# Mutating a minibinder against ribosome-binding factor A

The target is ribosome-binding factor A from an unclassified member of Candidatus Omnitrophota.

Target sequence: MGRVEKVANAIKEETGSIIQNELRDPRLGFITVMRVELTKDLQLARIYCSVMGSEDKKDKAMEGLESARGFIRRLLSERLKLRLSPELVFKLDKSVDYSIEISETIERIKNESKKGRGADKKT

Starting binder sequence: SPLERERPMLLEIALQLIQNILRAIREAGVPESIIRKMEAMRGKSREIFARDPSPENAFNVVQRQILAILRQ

Modelled complex:
């Protein structure tokens, strides 16, 4: 395994952990780091993410990642002991994606408790 | 090939995607009996992924089984 591939795998694992455990931005939702493409000069890392939910939720998650980009980059540099930390670019990955039926069913379940309250107001 | 190199990583990722589905279902407020069935699905997911050569097909099979449980 070459150096670029080893560092890319470390970025994938650590970024996933940071997103799941160390960011509190409500826009993020359920994000999974799918893969990382790192340039041979180690200057650019493309981080491909899968996001559960509607297109609106996907857009908000990407906005949250962009807002956290500097923080994530600093943590990666410190934890992976990189002299030159790569620039980070976040991308949506849809190669293995959540079905629309599961997302709609979860949303329907959420809305059933709200429906009782809304129905009362209509009368 | 790129697909063969990616397969072990895709299995690990697919299990994490399933975990995210289960967390979203729990936050939606389903009964505990449903949650217990969902937790059993995690173990079953590993078996489905071991049999199916395509990670995206295996993930879709698991999603369908989760849907079946939710629709009970």
């Amino acid at each position: 395994m070459g150096r670029v591939e080893k560092v890319a795998n470390a970025i994938k694992e650590e970024t996933g952990s940071i997103i799941q455990n160390e960011l509190r931005d409500p826009r993020l939702g359920f994000i999974t780091v799918m893969r990382v493409e790192l340039t041979k000069d180690l200057q650019l890392a493309r981080i491909y993410c899968s996001v559960m939910g509607s297109e609106d939720k996907k857009d908000k998650a990407m906005e949250g990642l962009e807002s956290a980009r500097g923080f994530i980059r600093r943590l990666l540099s410190e934890r992976l002991k990189l002299r030159l930390s790569p620039e980070l670019v976040f991308k949506l990955d849809k190669s293995v994606d959540y079905s629309i039926e599961i997302s709609e069913t979860i949303e329907r379940i959420k809305n059933e408790s709200k429906k009782g309250r809304g129905a009362d107001k209509k009368t | 090939s790129p697909l063969e190199r990616e397969r072990p990583m895709l299995l690990e990722i697919a299990l994490q995607l399933i975990q995210n589905i289960l967390r979203a279902i729990r936050e939606a407020g389903v009964p505990e009996s449903i949650i217990r069935k969902m937790e059993a699905m995690r173990g079953k997911s590993r078996e489905i992924f071991a049999r199916d050569p395509s990670p995206e097909n295996a993930f879709n099979v698991v999603q369908r089984q989760i849907l079946a449980i939710l629709r009970q």

All structures and effects on binding described here are computed, and none has been checked by experiment.

## L70→Y

Putting L70→Y into the binder's third helix sharply reduces predicted binding. The leucine rests against target T105 and I109, one helical turn apart, whereas the tyrosine mutant cannot be placed on the target with confidence. A long, rigid ring may be too much for a spot that suits a compact aliphatic side chain. The starting sequence remains the working design.

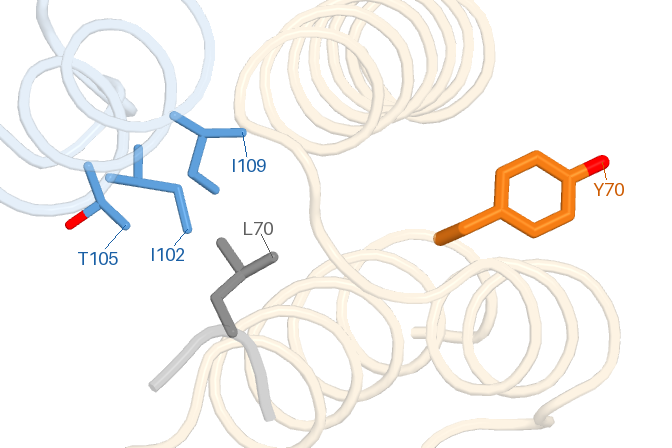
L70→Y overlaid on the earlier pose, with the old side chain in gray, the new one in orange and target I102, T105 and I109 in blue. Each close-up shows one of several predicted models, with close polar atoms joined by dashes; the text follows the consensus of the predictions, so the two can differ.

## I13→A

In helix 1, I13→A is predicted to improve binding. Isoleucine touches target K12 and M34, and alanine keeps only M34. Losing a contact does not itself explain a gain, though a smaller side chain may let the helix settle more comfortably in this pose. A13 enters the working design.

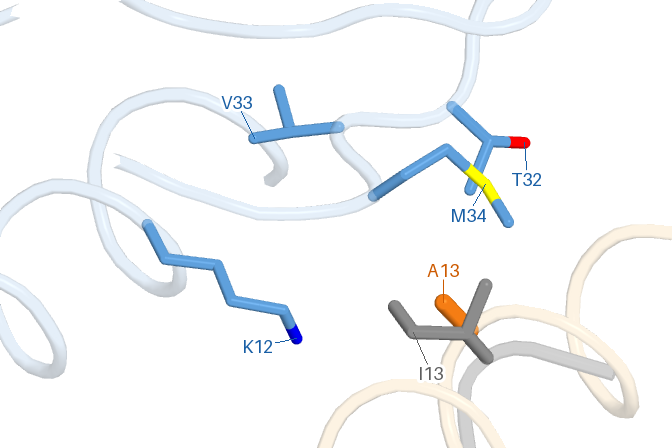
I13→A beside target K12, T32, V33 and M34.

## N20→W

With N20→W, further along helix 1, the binder is more likely to bind, by the model. The asparagine lies against target F30 and hydrogen-bonds to T32 and Y98. Tryptophan instead bonds to the backbone of target G29 and covers G29, F30, M52 and I106. The indole seems well matched here, offering an NH to the backbone and a broad nonpolar face that spans the target's loops and helix.

The whole binder shifts as well. Its M9 reaches target M34 and its L10 reaches target V96, while its Q16 moves from target T32 to F30 and its L17 leaves target T32 and M34. This mutant becomes the working design.

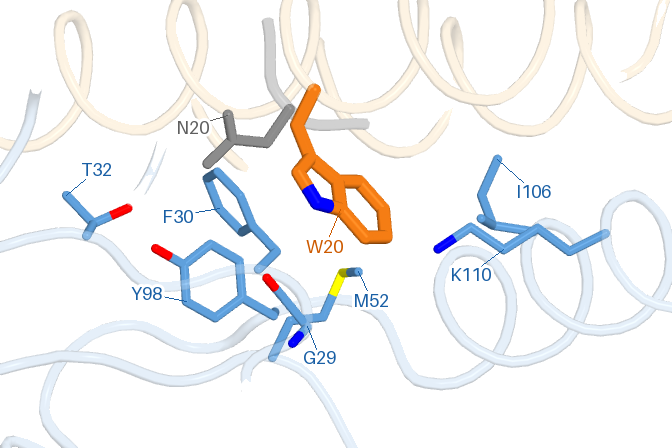
N20→W among target G29, F30, T32, M52, Y98, I106 and K110.

## R71→Y

R71→Y, near the end of helix 3, is predicted to impair binding severely. The arginine only grazes target E101 and T105, yet with tyrosine there the model finds no reliable arrangement of the complex. Such marginal contacts do not account for so large an effect. R71 stays.

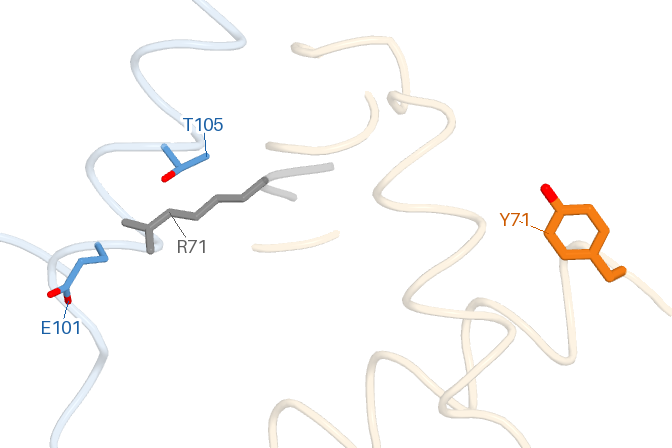
R71→Y superposed on the earlier pose, near target E101 and T105.

## W20→L

Predicted binding is greatly reduced by W20→L. Leucine holds none of the indole's contacts with target G29, F30, M52 and I106, and its side chain cannot donate a hydrogen bond. The binder slides, so that its M9, L10 and Q16 lose their partners. New contacts form between binder I21 and target I102, binder A28 and target S113, and binder E56 and target R35, but they do not compensate. Hydrophobicity alone appears insufficient at this position, and W20 is kept.

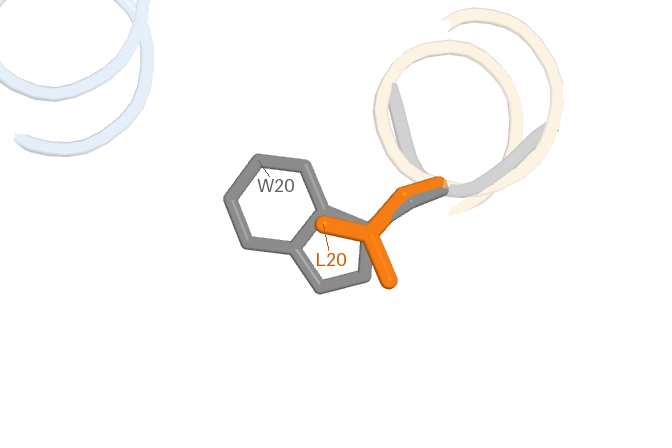
W20→L, with the old binder laid onto the new pose and no target residue close enough to draw.

## L17→I

The helix 1 mutant L17→I is far less likely to bind, by the model. Leucine sits against target F30 and M52; isoleucine retains both and adds Y98, while binder R23 loses touch with target Q20. These modest changes leave the size of the loss unexplained. Branching at the β-carbon, close to the helix backbone, may be awkward here. The working design retains L17.

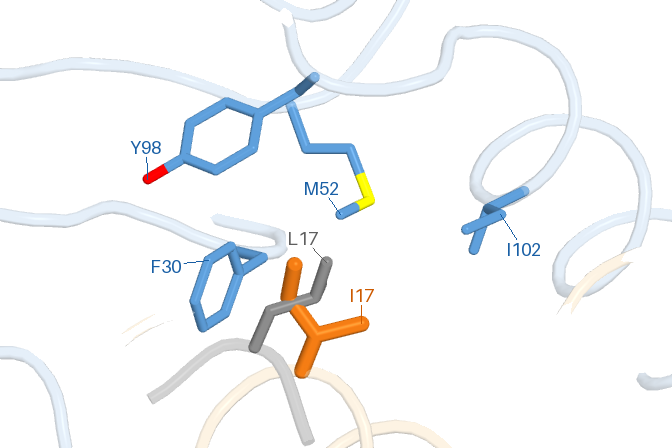
L17→I with target F30, M52, Y98 and I102.

## Q16→N + A24→Q

Together, Q16→N + A24→Q in helix 1 leave predicted binding essentially unchanged. The shorter amide at position 16 still meets target F30. A24 only brushes target I106 and K110, and the longer glutamine settles against I106. Binder E12 also gains a salt bridge to target K12, and the backbone of binder A28 a hydrogen bond to target S113. The added polar contacts may only repay the cost of shedding water. Neither mutation is carried forward from this pair.

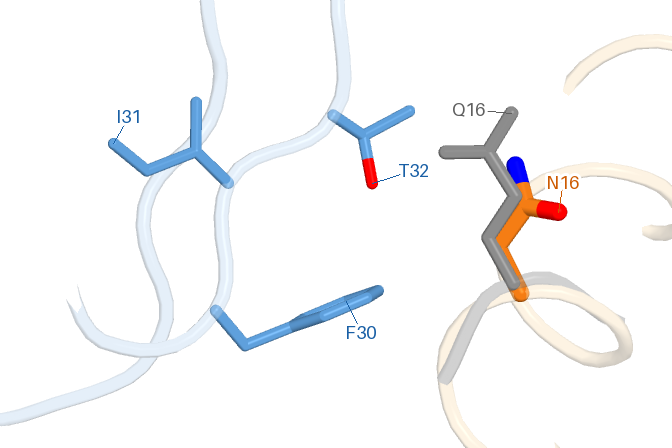
Q16→N next to target F30, I31 and T32.

## L10→Y + I66→T

Combining L10→Y in helix 1 with I66→T in helix 3 reduces predicted binding. Tyrosine preserves the leucine's contact with target V96 and adds a hydrogen bond to the S95 backbone. Binder M9, A13 and L17 pick up target S95, V96 and Y98, respectively. Threonine, like the isoleucine it replaces, touches target I102, but it brings a hydroxyl and less nonpolar surface to a hydrophobic partner. That could outweigh the new contacts, although the two effects cannot be separated. Both mutations are dropped.

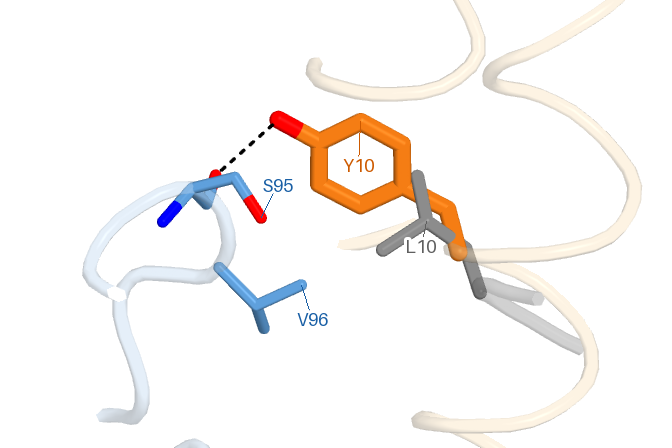
L10→Y alongside target S95 and V96.

## L17→M + Q63→M

The double mutation L17→M + Q63→M is predicted to impair binding heavily. In the working design, L17 contacts target F30 and M52. Q63, on helix 3, hydrogen-bonds to the backbone of target D97 and S99 while lying against Y98, S99 and I102. The mutant has no trustworthy pose to inspect. Methionine cannot reproduce the amide's hydrogen bonds, which is one plausible cause, but the change at position 17 could matter as much. L17 and Q63 both remain.

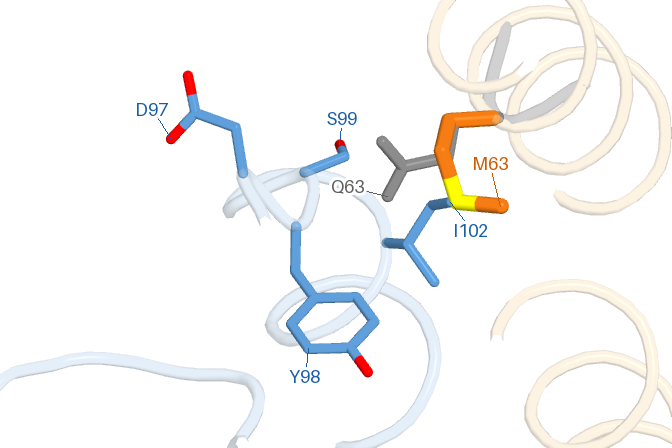
Q63→M placed on the earlier pose, with target D97, Y98, S99 and I102.

## A13→I + A24→Q

Predicted binding is improved by A13→I + A24→Q, both in helix 1. A13 scarcely reaches target F30, T32 and Y98, whereas isoleucine fits against F30, M34 and Y98. Q24 again turns a glancing contact with target I106 into a steady one. The backbone of binder A28 gains a hydrogen bond to target S113, while binder R23 gives up its bonds to target N21 and the Q20 backbone.

This restores the starting residue at position 13, but in different surroundings. After the shift that accompanies W20, isoleucine meets two aromatic rings, which may be why its bulk is now acceptable. Neither mutation is tested alone in this background, so the credit belongs to the pair, and both join the working design.

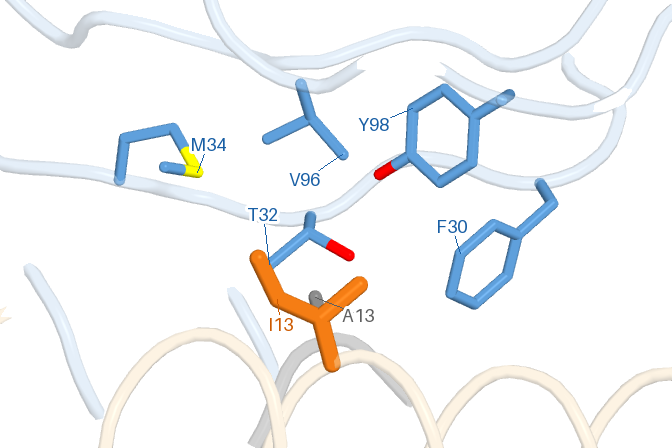
A13→I amid target F30, T32, M34, V96 and Y98.

## L17→R

By the model, L17→R makes binding much less likely. The leucine's contacts with target F30 and M52 disappear, arginine finds no lasting partner, and the binder adopts a different pose. Burying a charge against those nonpolar side chains is probably too costly. The mutation is rejected.

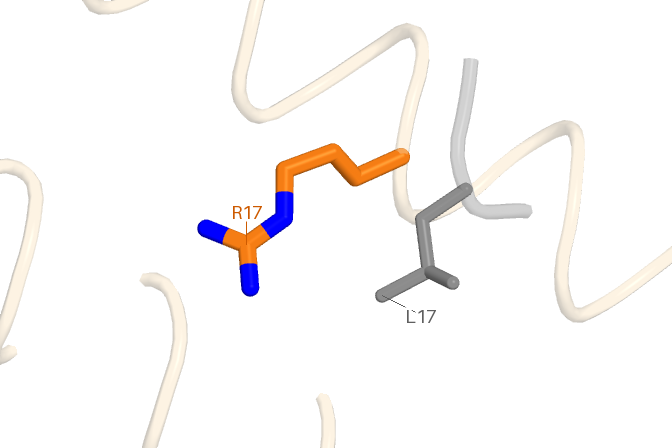
L17→R, with the old binder superposed on the new pose and no target residue within drawing range.

## Q16→N

On its own, Q16→N leaves predicted binding about the same. The glutamine now hydrogen-bonds to target Q20 besides touching F30. Asparagine keeps only F30, while binder R23 regains its bond to the target Q20 backbone. One polar contact may be standing in for the other. The working design keeps Q16.

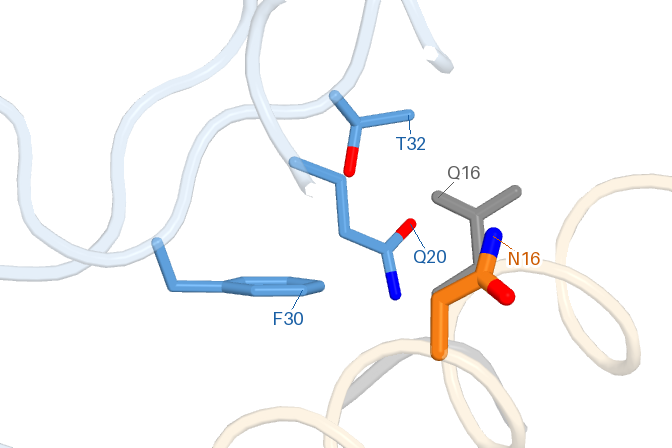
Q16→N near target Q20, F30 and T32.

## L11→A

Predicted binding is effectively unchanged by L11→A in helix 1. Neither side chain makes a persistent contact with the target, so trimming this one presumably takes nothing from the interface. L11 is left in place.

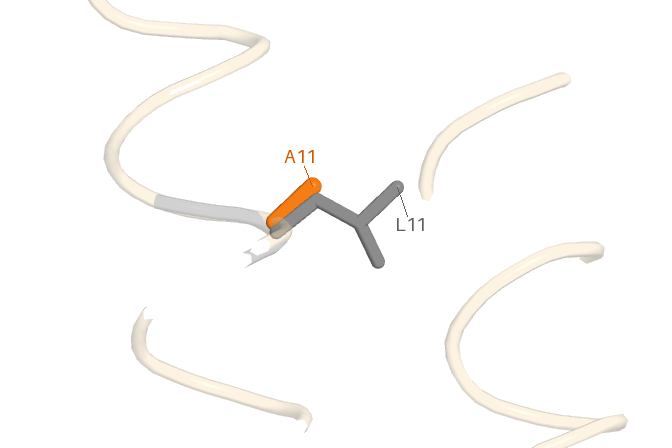
L11→A, with no target residue near enough to be shown.

## R71→E

The charge reversal R71→E makes the binder about as likely to bind as before, by the model. Arginine skims target E101 and T105, and glutamate skims only T105. The positive charge therefore seems dispensable, and its loss is an unlikely explanation for the tyrosine result at this position. The mutation is not adopted.

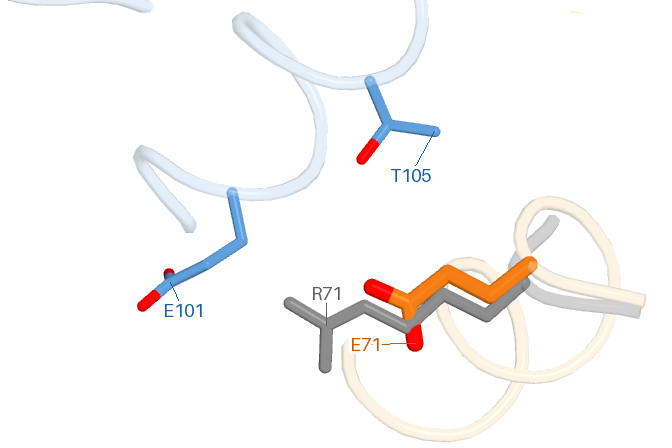
R71→E beside target E101 and T105.

## L67→M

In helix 3, L67→M has no clear effect on predicted binding. Leucine lies against target E101 and I102, and methionine holds both while extending to T105. This stretch of target helix apparently accepts either nonpolar side chain, with no reward for the extra reach. L67 stays in the working design.

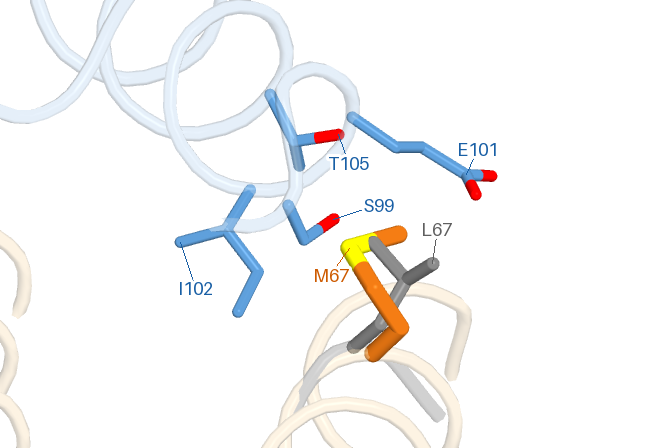
L67→M with target S99, E101, I102 and T105.

## L70→I

With L70→I, predicted binding is roughly unchanged. In the current pose, leucine contacts target T105 and I106. Isoleucine adds target I102, while the bond from the binder A28 backbone to target S113 is lost. The same isomer swap that is so costly at position 17 is tolerated here, perhaps because a residue near the helix end has more room to adjust. L70 is retained.

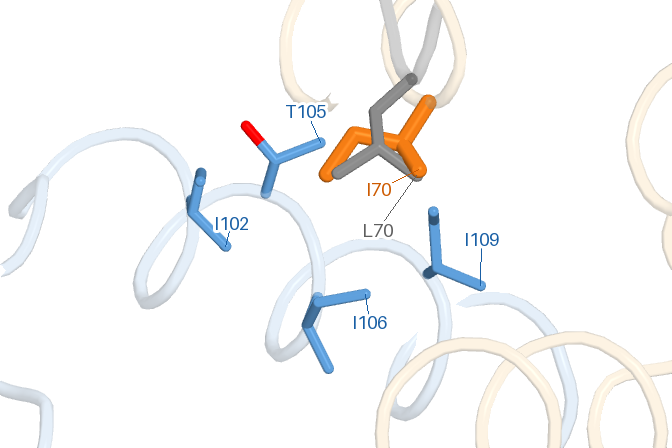
L70→I facing target I102, T105, I106 and I109.

## L17→Y

L17→Y is predicted to impair binding. Tyrosine keeps the leucine's partners, target F30 and M52, and also reaches Y98 and I102, while binder Q24 gains a hydrogen bond to target K110. As with isoleucine at this position, touching more of the target does not help, which suggests that leucine's particular shape is what matters. The working design stands.

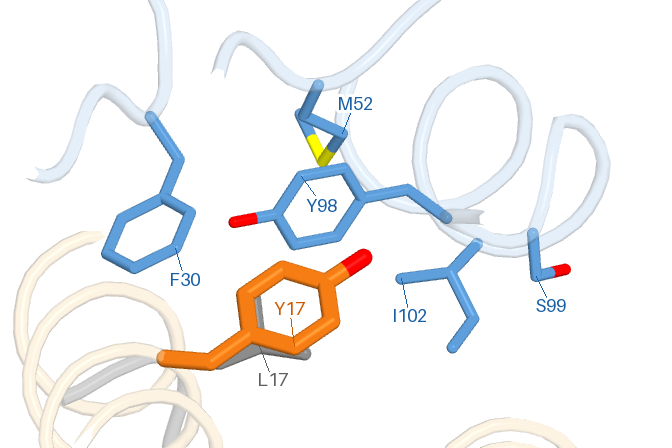
L17→Y among target F30, M52, Y98, S99 and I102.

## The resulting design: N20→W + A24→Q

The best design of the series differs from the start by N20→W + A24→Q, with position 13 back at isoleucine. Its predicted binding is greatly improved over the start, and its interface is modeled with confidence.

Final binder sequence: SPLERERPMLLEIALQLIQWILRQIREAGVPESIIRKMEAMRGKSREIFARDPSPENAFNVVQRQILAILRQ

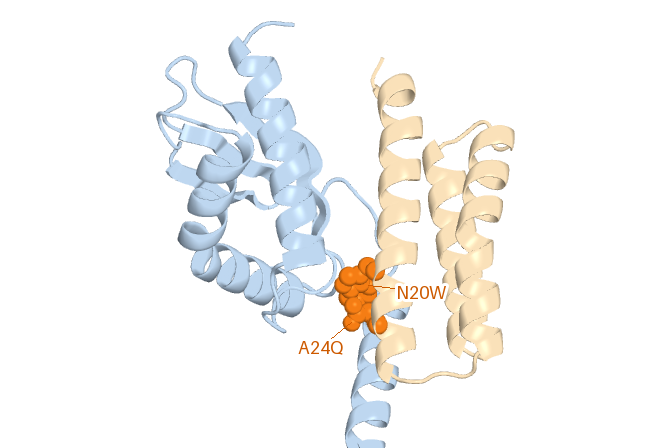
The final complex, with the target in pale blue, the binder in pale orange and the side chains changed by N20→W + A24→Q as orange spheres.

## What this target wants from a binder

The predictions favor a first helix that covers the nonpolar surface around target F30, M52 and I106. Tryptophan at binder position 20 is the best-supported feature, combining broad packing with a hydrogen bond to the target G29 backbone, and leucine is no substitute. Position 17 favors leucine over isoleucine, tyrosine or arginine. Position 13 appears to depend on the pose: alanine is preferred before W20 is present, while afterward isoleucine, against target F30, M34 and Y98, is favored together with Q24 against target I106.

On helix 3, the favored design uses Q63 to bond to the backbone of target D97 and S99, with nonpolar F59, I66, L67 and L70 following the target from V96 to I106. The case for Q63 and I66 rests on contacts and double mutants, and F59 is never varied. Methionine at 67 and isoleucine at 70 are tolerated, as are alanine at 11, asparagine at 16 and glutamate at 71.

The predictions argue against tyrosine at binder position 70 or 71, a charge at 17 and giving up the indole at 20. They also caution against judging a mutant by its added contacts, since several that touch more of the target are predicted to bind no better, or worse.